# Nanobody substitutions against Mesorhizobium Msr2443

Target, the Msr2443 protein from Mesorhizobium: MSEPTVAQATESIYASLRADNADIDVHIATLKAALAREGTKQAVFDPTKLAQNNRQGRKLMQAYFRQRGVSVSFSN

Starting nanobody (VHH), numbered sequentially along the chain: QVQLQESGGGLVQPGGSLRLSCAASGDISSIAIMGWYRQSPGKQRELVATIESDGYTDHVYSVKGRFTISRENAKNAWYLQMNSLKPEDTGVYYCHALLRRMGQSWGQGTQVTVSS

A model of the two together, with the target as the first chain:
């Protein structure tokens, strides 16, 4: 069974956010591992796919993920 | 679950100071980020400041140098020290907790009125 890619882990985050944050902490850990395997410094999210797409929500997401070792940025 | 209760709001003259308090009860260890928000009549609720569990703080530009968020660990209490208050700071101030699994809890709000 192959390990999730950064892209696959990112899609799991979107799905979690739509499902009232179901297993979000597990998915963040999975994303962290994928970033490390691929040598990627930041996880890039499309802000239009977030359940809460406003400035305050994005700042909270960045802070929450950072506490769990994942640096987040947002695409245009 | 976490319950939040604000206090310390009131009426103050421009240039004055207030200290808001937020008391938390329940599953305190689940709190990842505490914040203060405010809402003026006819406006959307806006972030004012945050403090993370490791003590890192952030303040929005409009309050930098005037407001300071802090925590008193022994009391499970968070504070917003507001100095050099302006009429523009008038609004209802809410304490907010971001919890594990990105859950959220809000206080009921405390009114701050800065009138000249």
């Amino acid at each position: 069974m192959s390990e999730p890619t950064v892209a696959q882990a990112t899609e799991s985050i979107y799905a979690s956010l739509r499902a009232d944050n179901a297993d979000i902490d597990v998915h963040i850990a999975t994303l962290k591992a994928a970033l490390a395997r691929e040598g990627t410094k930041q996880a890039v999210f499309d802000p239009t796919k977030l359940a809460q797409n406003n400035r305050q929500g994005r700042k909270l997401m960045q802070a929450y993920f950072r506490q769990r070792g994942v640096s987040v940025s947002f695409s245009n | 679950q976490v319950q939040l209760q604000e206090s310390g709001g009131g009426l103050v003259q421009p240039g004055g100071s207030l200290r808001l308090s937020c008391a938390a009860s329940g599953d305190i260890s689940s709190i990842a980020i505490m914040g203060w928000y405010r809402q003026s009549p006819g406006k959307q609720r806006e972030l004012v400041a945050t403090i993370e569990s490791d003590g890192y703080t952030d303040h929005v530009y409009s309050v930098k140098g005037r407001f300071t968020i802090s925590r008193e660990n022994a009391k499970n209490a968070w504070y917003l020290q507001m100095n050099s208050l302006k009429p523009e700071d008038t609004g209802v101030y809410y304490c907010h907790a971001l919890l594990r699994r990105m859950g959220q809890s809000w206080g009921q709000g405390t009114q701050v009125t800065v009138s000249s």

All structures and effects here are computed predictions, with no laboratory measurement behind them.

1. The first candidate carries S53H/H96M, and the predicted effect is strongly negative. In the starting nanobody, S53 in CDR2 only grazes target Q67, and H96 in CDR3 grazes target L60. The candidate has no reliable bound position, and such faint contacts do not explain why. The starting design remains the running best.

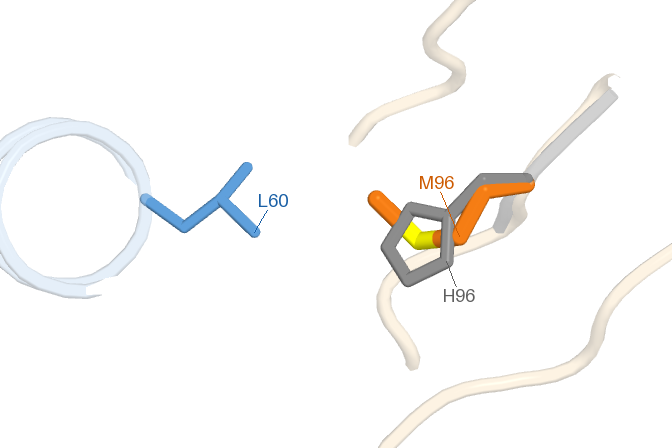
H96M beside target L60, overlaid on the earlier pose, with the old side chain gray, the new one orange and target residues blue. Only one of the repeated predictions is pictured each time, with dashes for its possible hydrogen bonds; a bond that most other predictions lack is treated as absent in the text.

2. I33F/S53R has a large negative predicted effect. Binder I33, in CDR1, rests against target L60 and A63, and with both substitutions the nanobody finds no dependable placement. Each adds bulk, so crowding against the target helix is plausible, though neither can be blamed alone.

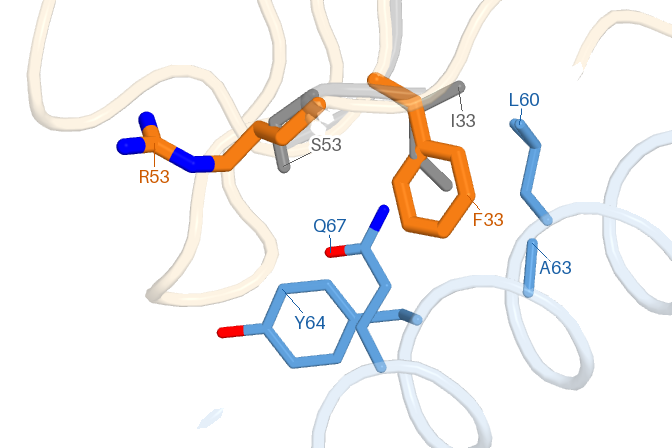
I33F/S53R overlaid on the earlier pose, with target L60, A63, Y64 and Q67.

3. For D58E/L99Y, the predicted effect is strongly negative. Binder D58 in CDR2 forms a salt bridge with target K59, while L99 in CDR3 brushes target Y64. No convincing complex emerges. Glutamate keeps the charge but reaches farther, so the cause could be salt-bridge geometry or the larger ring at 99.

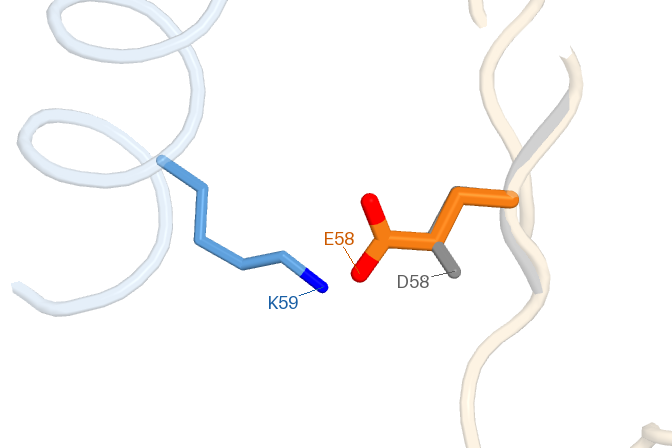
D58E overlaid on the earlier pose, with target K59.

4. D58N/L99T/R100K gives a sharply negative predicted effect, and the binding position becomes uncertain. Asparagine removes the charge that pairs with target K59. That is a plausible cause, since binder L99 and R100 only skim target Y64 (and D25, for R100), but the three substitutions are not separated.

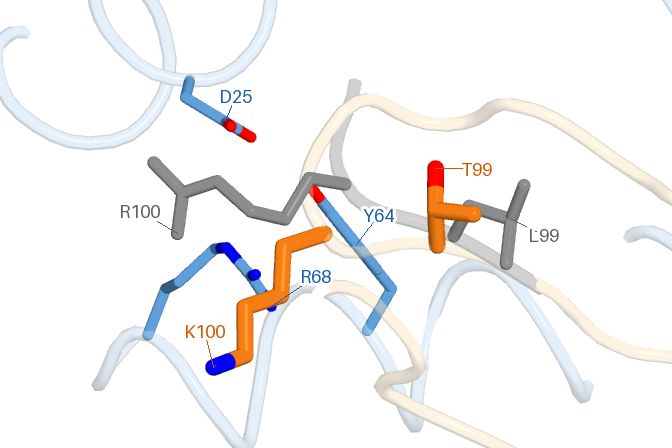
L99T/R100K overlaid on the earlier pose, with target D25, Y64 and R68.

5. With Y56R/R101G/M102F, the predicted effect is strongly positive. In CDR3, M102 lies against target I24 and Y64, whereas F102 contacts L17, N21, M61 and Y64 and keeps the backbone hydrogen bond to N21. G101 retains the backbone bond to target Y64 but loses those to N21 and D25. In CDR2, R56 packs against target R66, which Y56 only grazes, despite their like charges.

An aromatic ring filling a largely hydrophobic patch may explain the gain, perhaps helped by glycine's flexibility, although no substitution is isolated. This candidate becomes the running best.

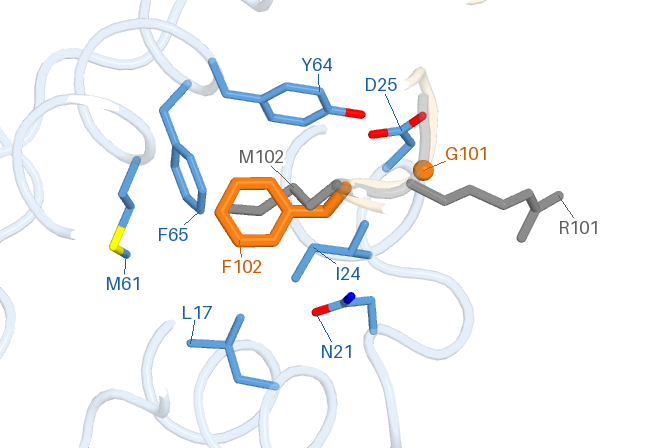
R101G/M102F with target L17, N21, I24, D25, M61, Y64 and F65.

6. The predicted effect of I33V/D58G is strongly negative, leaving no trustworthy pose. Valine shortens the side chain facing target L60 and A63, and glycine removes the acid that pairs with target K59. Losing the salt bridge looks like the more drastic change, but this pair cannot settle the matter.

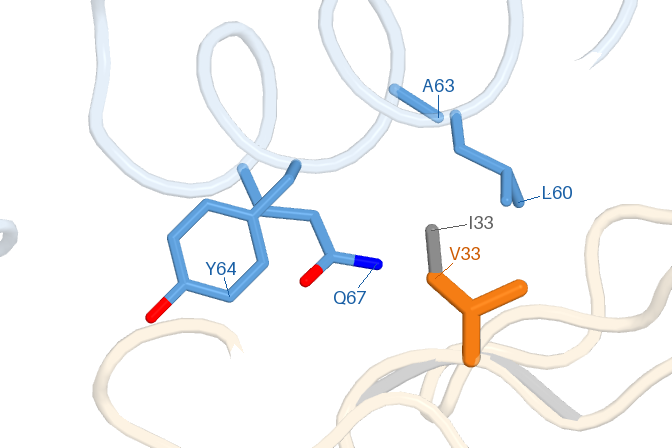
I33V overlaid on the earlier pose, with target L60, A63, Y64 and Q67.

7. H96W/G101K has a markedly negative predicted effect. Binder H96 has only a marginal contact with target L60, and G101 bonds to target Y64 through its backbone. The candidate cannot be placed with confidence. Tryptophan may be too bulky, or lysine may disfavor the loop shape that seats binder F102.

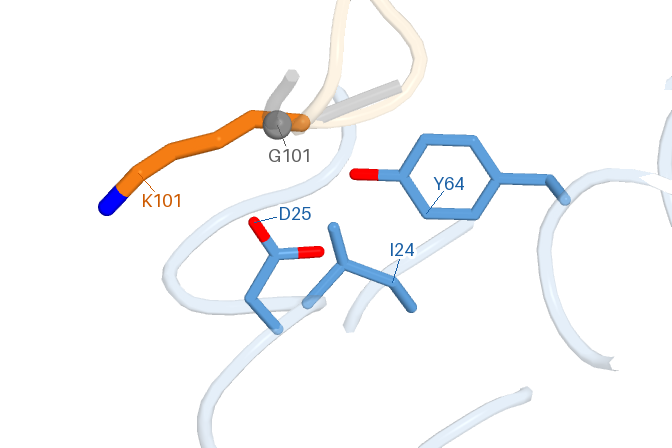
G101K overlaid on the earlier pose, with target I24, D25 and Y64.

8. For I33Q/D58S/F102Y, the predicted effect is large and negative. The nanobody adopts a different pose: Q33 leaves target L60 and A63 to skim D23, I24 and D25, and S58 brushes target V26 instead of pairing with K59. Y102 contacts target L60, M61 and Y64 but loses L17 and N21. Replacing both a hydrophobic contact and a salt bridge with neutral polar groups may unsettle the original orientation.

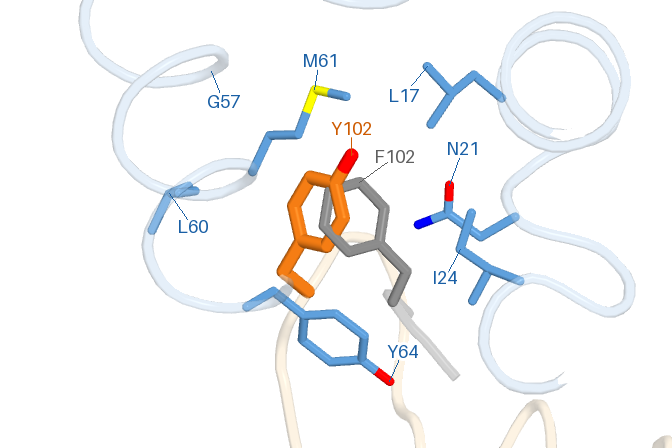
F102Y with target L17, N21, I24, G57, L60, M61 and Y64.

9. G103R/Q104N, in CDR3, has a positive predicted effect. The old residues graze target N21 and Q52 respectively, and neither replacement holds a steady contact in this model. Binder R100 no longer sits near the like charge of target R68, which may help, but the contacts offer no firm explanation. Both substitutions enter the running best.

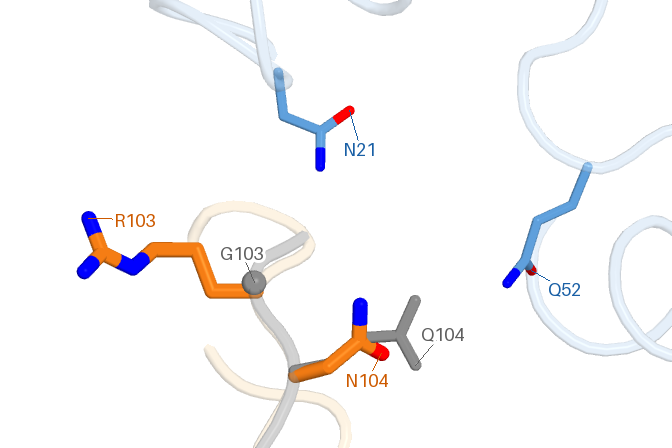
G103R/Q104N with target N21 and Q52.

10. L98I/F102Y is predicted to be about neutral. In CDR3, I98 keeps leucine's contact with target Y64 and adds L60, while binder I33 also reaches Y64. Y102 trades target M61 for I24, keeping L17, N21, Y64 and the backbone bonds. The site appears to accept similar side chains without rewarding them, and the running best is unchanged.

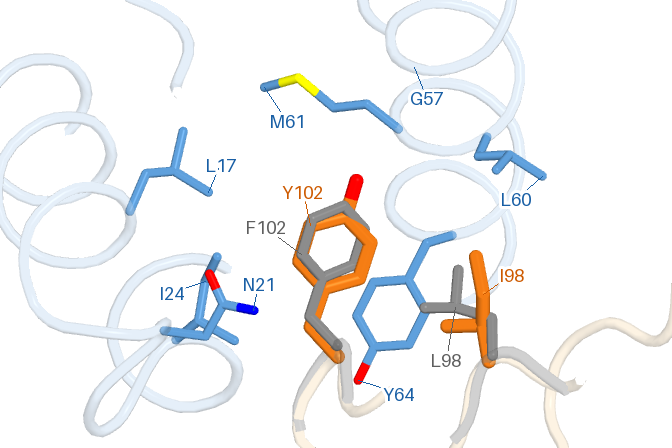
L98I/F102Y with target L17, N21, I24, G57, L60, M61 and Y64.

11. With I28V/D54N, the predicted effect is essentially neutral. Neither binder position, 28 in CDR1 or 54 in CDR2, contacts the target consistently before or after, which fits the lack of change. The pair is not carried forward.

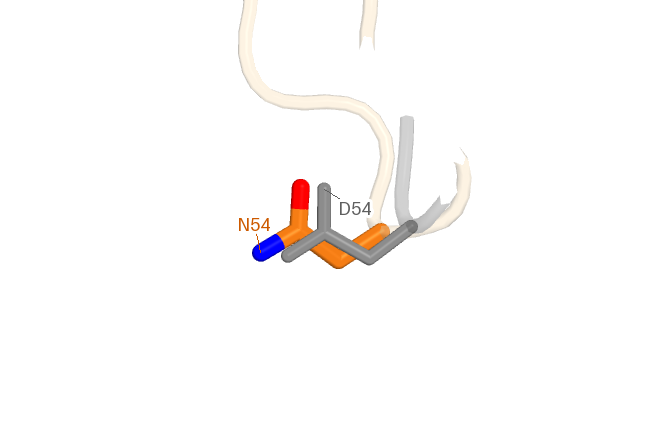
D54N, with no target residue near enough to draw.

12. L98F/L99I produces a strongly negative predicted effect. Binder residue 98 shifts from target Y64 to L60, while I99 grazes Y64 just as leucine does. Binder I33 gains a contact with Y64, but F102 loses target L17 and M61. The larger ring at 98 may be pushing CDR3 out of its hydrophobic seat.

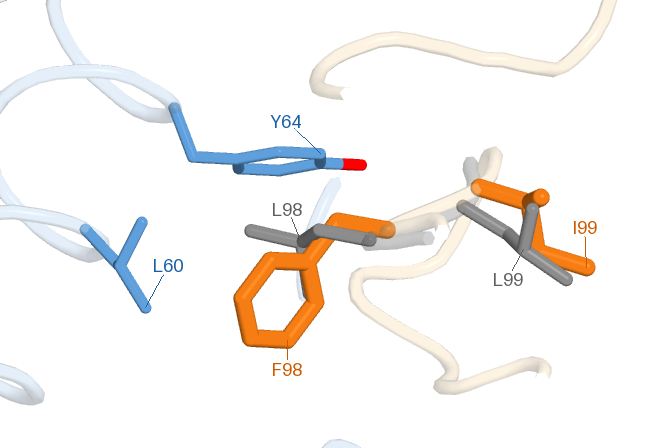
L98F/L99I with target L60 and Y64.

13. The predicted effect of L98Y/L99V/F102Q is heavily negative, and no reliable complex forms. Tyrosine enlarges the residue against target Y64, valine trims a marginal contact, and glutamine replaces the ring lying on target L17, M61 and Y64. Crowding at 98 and lost hydrophobic surface at 102 are both plausible causes.

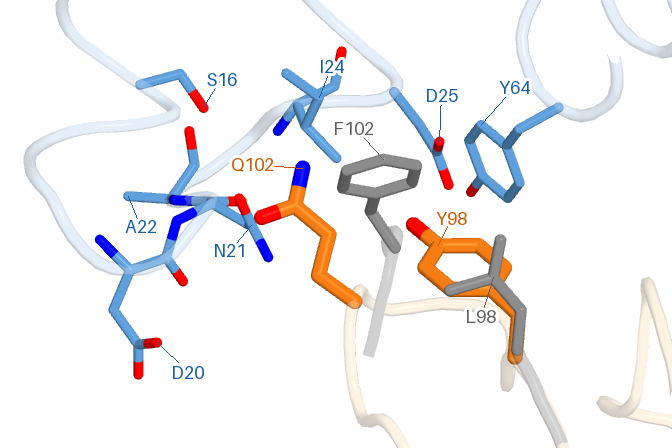
L98Y/F102Q overlaid on the earlier pose, with target S16, D20, N21, A22, I24, D25 and Y64.

14. For I33V/L99I, the predicted effect is positive. V33 keeps target A63 but gives up L60, and I99 still only brushes target Y64. Binder E52 gains packing against target A63 and R66, while binder A32 exchanges its backbone hydrogen bond to target Q67 for packing. The smaller valine may let CDR1 and CDR2 settle closer to the helix.

This candidate becomes the running best. Since both substitutions are tolerated here, their partners D58G and L98F are the likelier causes of the losses in candidates 6 and 12.

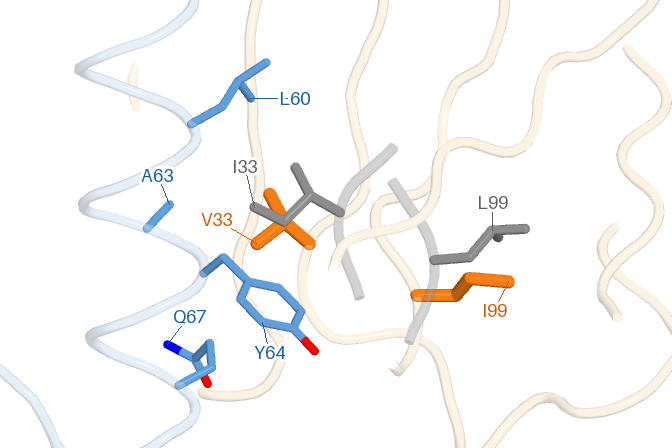
I33V/L99I with target L60, A63, Y64 and Q67.

15. V33T/S53G has a strongly negative predicted effect, with no settled pose. Threonine puts a hydroxyl into the nonpolar contact with target A63, and glycine removes the hydrogen bond that binder S53 now makes to target Q67. Either could be responsible.

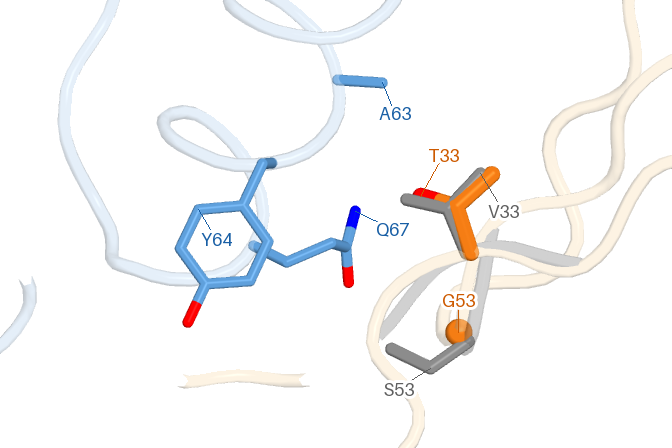
V33T/S53G overlaid on the earlier pose, with target A63, Y64 and Q67.

16. With V33S/F102Q/R103D, the predicted effect is strongly negative. In the running best, V33 meets target A63, F102 spans target L17, N21, I24, L60, M61 and Y64, and R103 now forms a salt bridge and a hydrogen bond with target D20. The candidate has no credible placement, plausibly because two hydrophobic residues turn polar and an acid now faces D20.

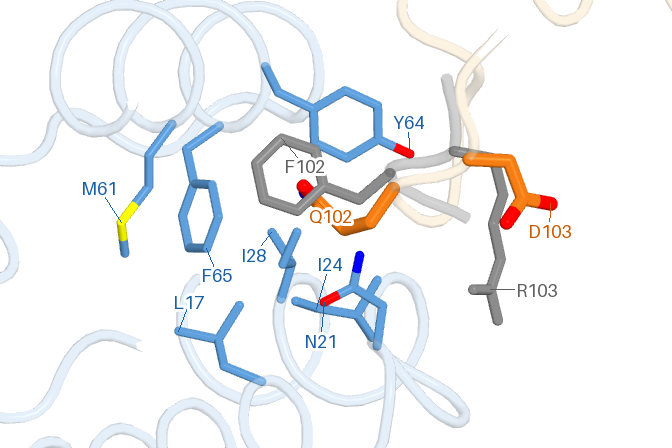
F102Q/R103D overlaid on the earlier pose, with target L17, N21, I24, I28, M61, Y64 and F65.

The best design overall is candidate 14, which carries I33V/Y56R/L99I/R101G/M102F/G103R/Q104N. Its modelled interface is confident, and its predicted gain over the start is large.

Final sequence: QVQLQESGGGLVQPGGSLRLSCAASGDISSIAVMGWYRQSPGKQRELVATIESDGRTDHVYSVKGRFTISRENAKNAWYLQMNSLKPEDTGVYYCHALIRGFRNSWGQGTQVTVSS

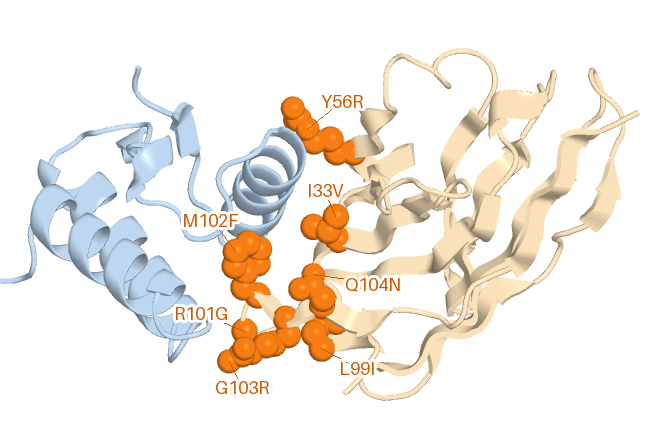
The final complex, with the target pale blue, the binder pale orange and side chains that differ from the start as orange spheres.

Against this target, the predictions favor an aromatic residue at binder 102, covering the hydrophobic patch of target L17, I24, L60, M61 and Y64. Phenylalanine suits it, and tyrosine appears tolerated. Beside it they favor glycine at 101, with backbone bonds to target D25 and Y64, and leucine or isoleucine at 98. Binder 33 does best with a compact aliphatic side chain against target A63, next to A32 on target Y64 and Q67.

Around this core, the favored polar pairs are binder D58 with target K59, binder E52 with target R66 and Q67, binder S53 with target Q67, and binder R103 with target D20. Framework L47 holds target Q56, though neither it nor E52 is varied. Binder R56 and R100 are tolerated near the target's arginines.

The predictions argue against replacing binder D58 or S53, against aromatic residues at 98, against glutamine at 102, and against polar or bulky residues at 33. Each of these comes paired with other substitutions, so the individual preferences remain inferences.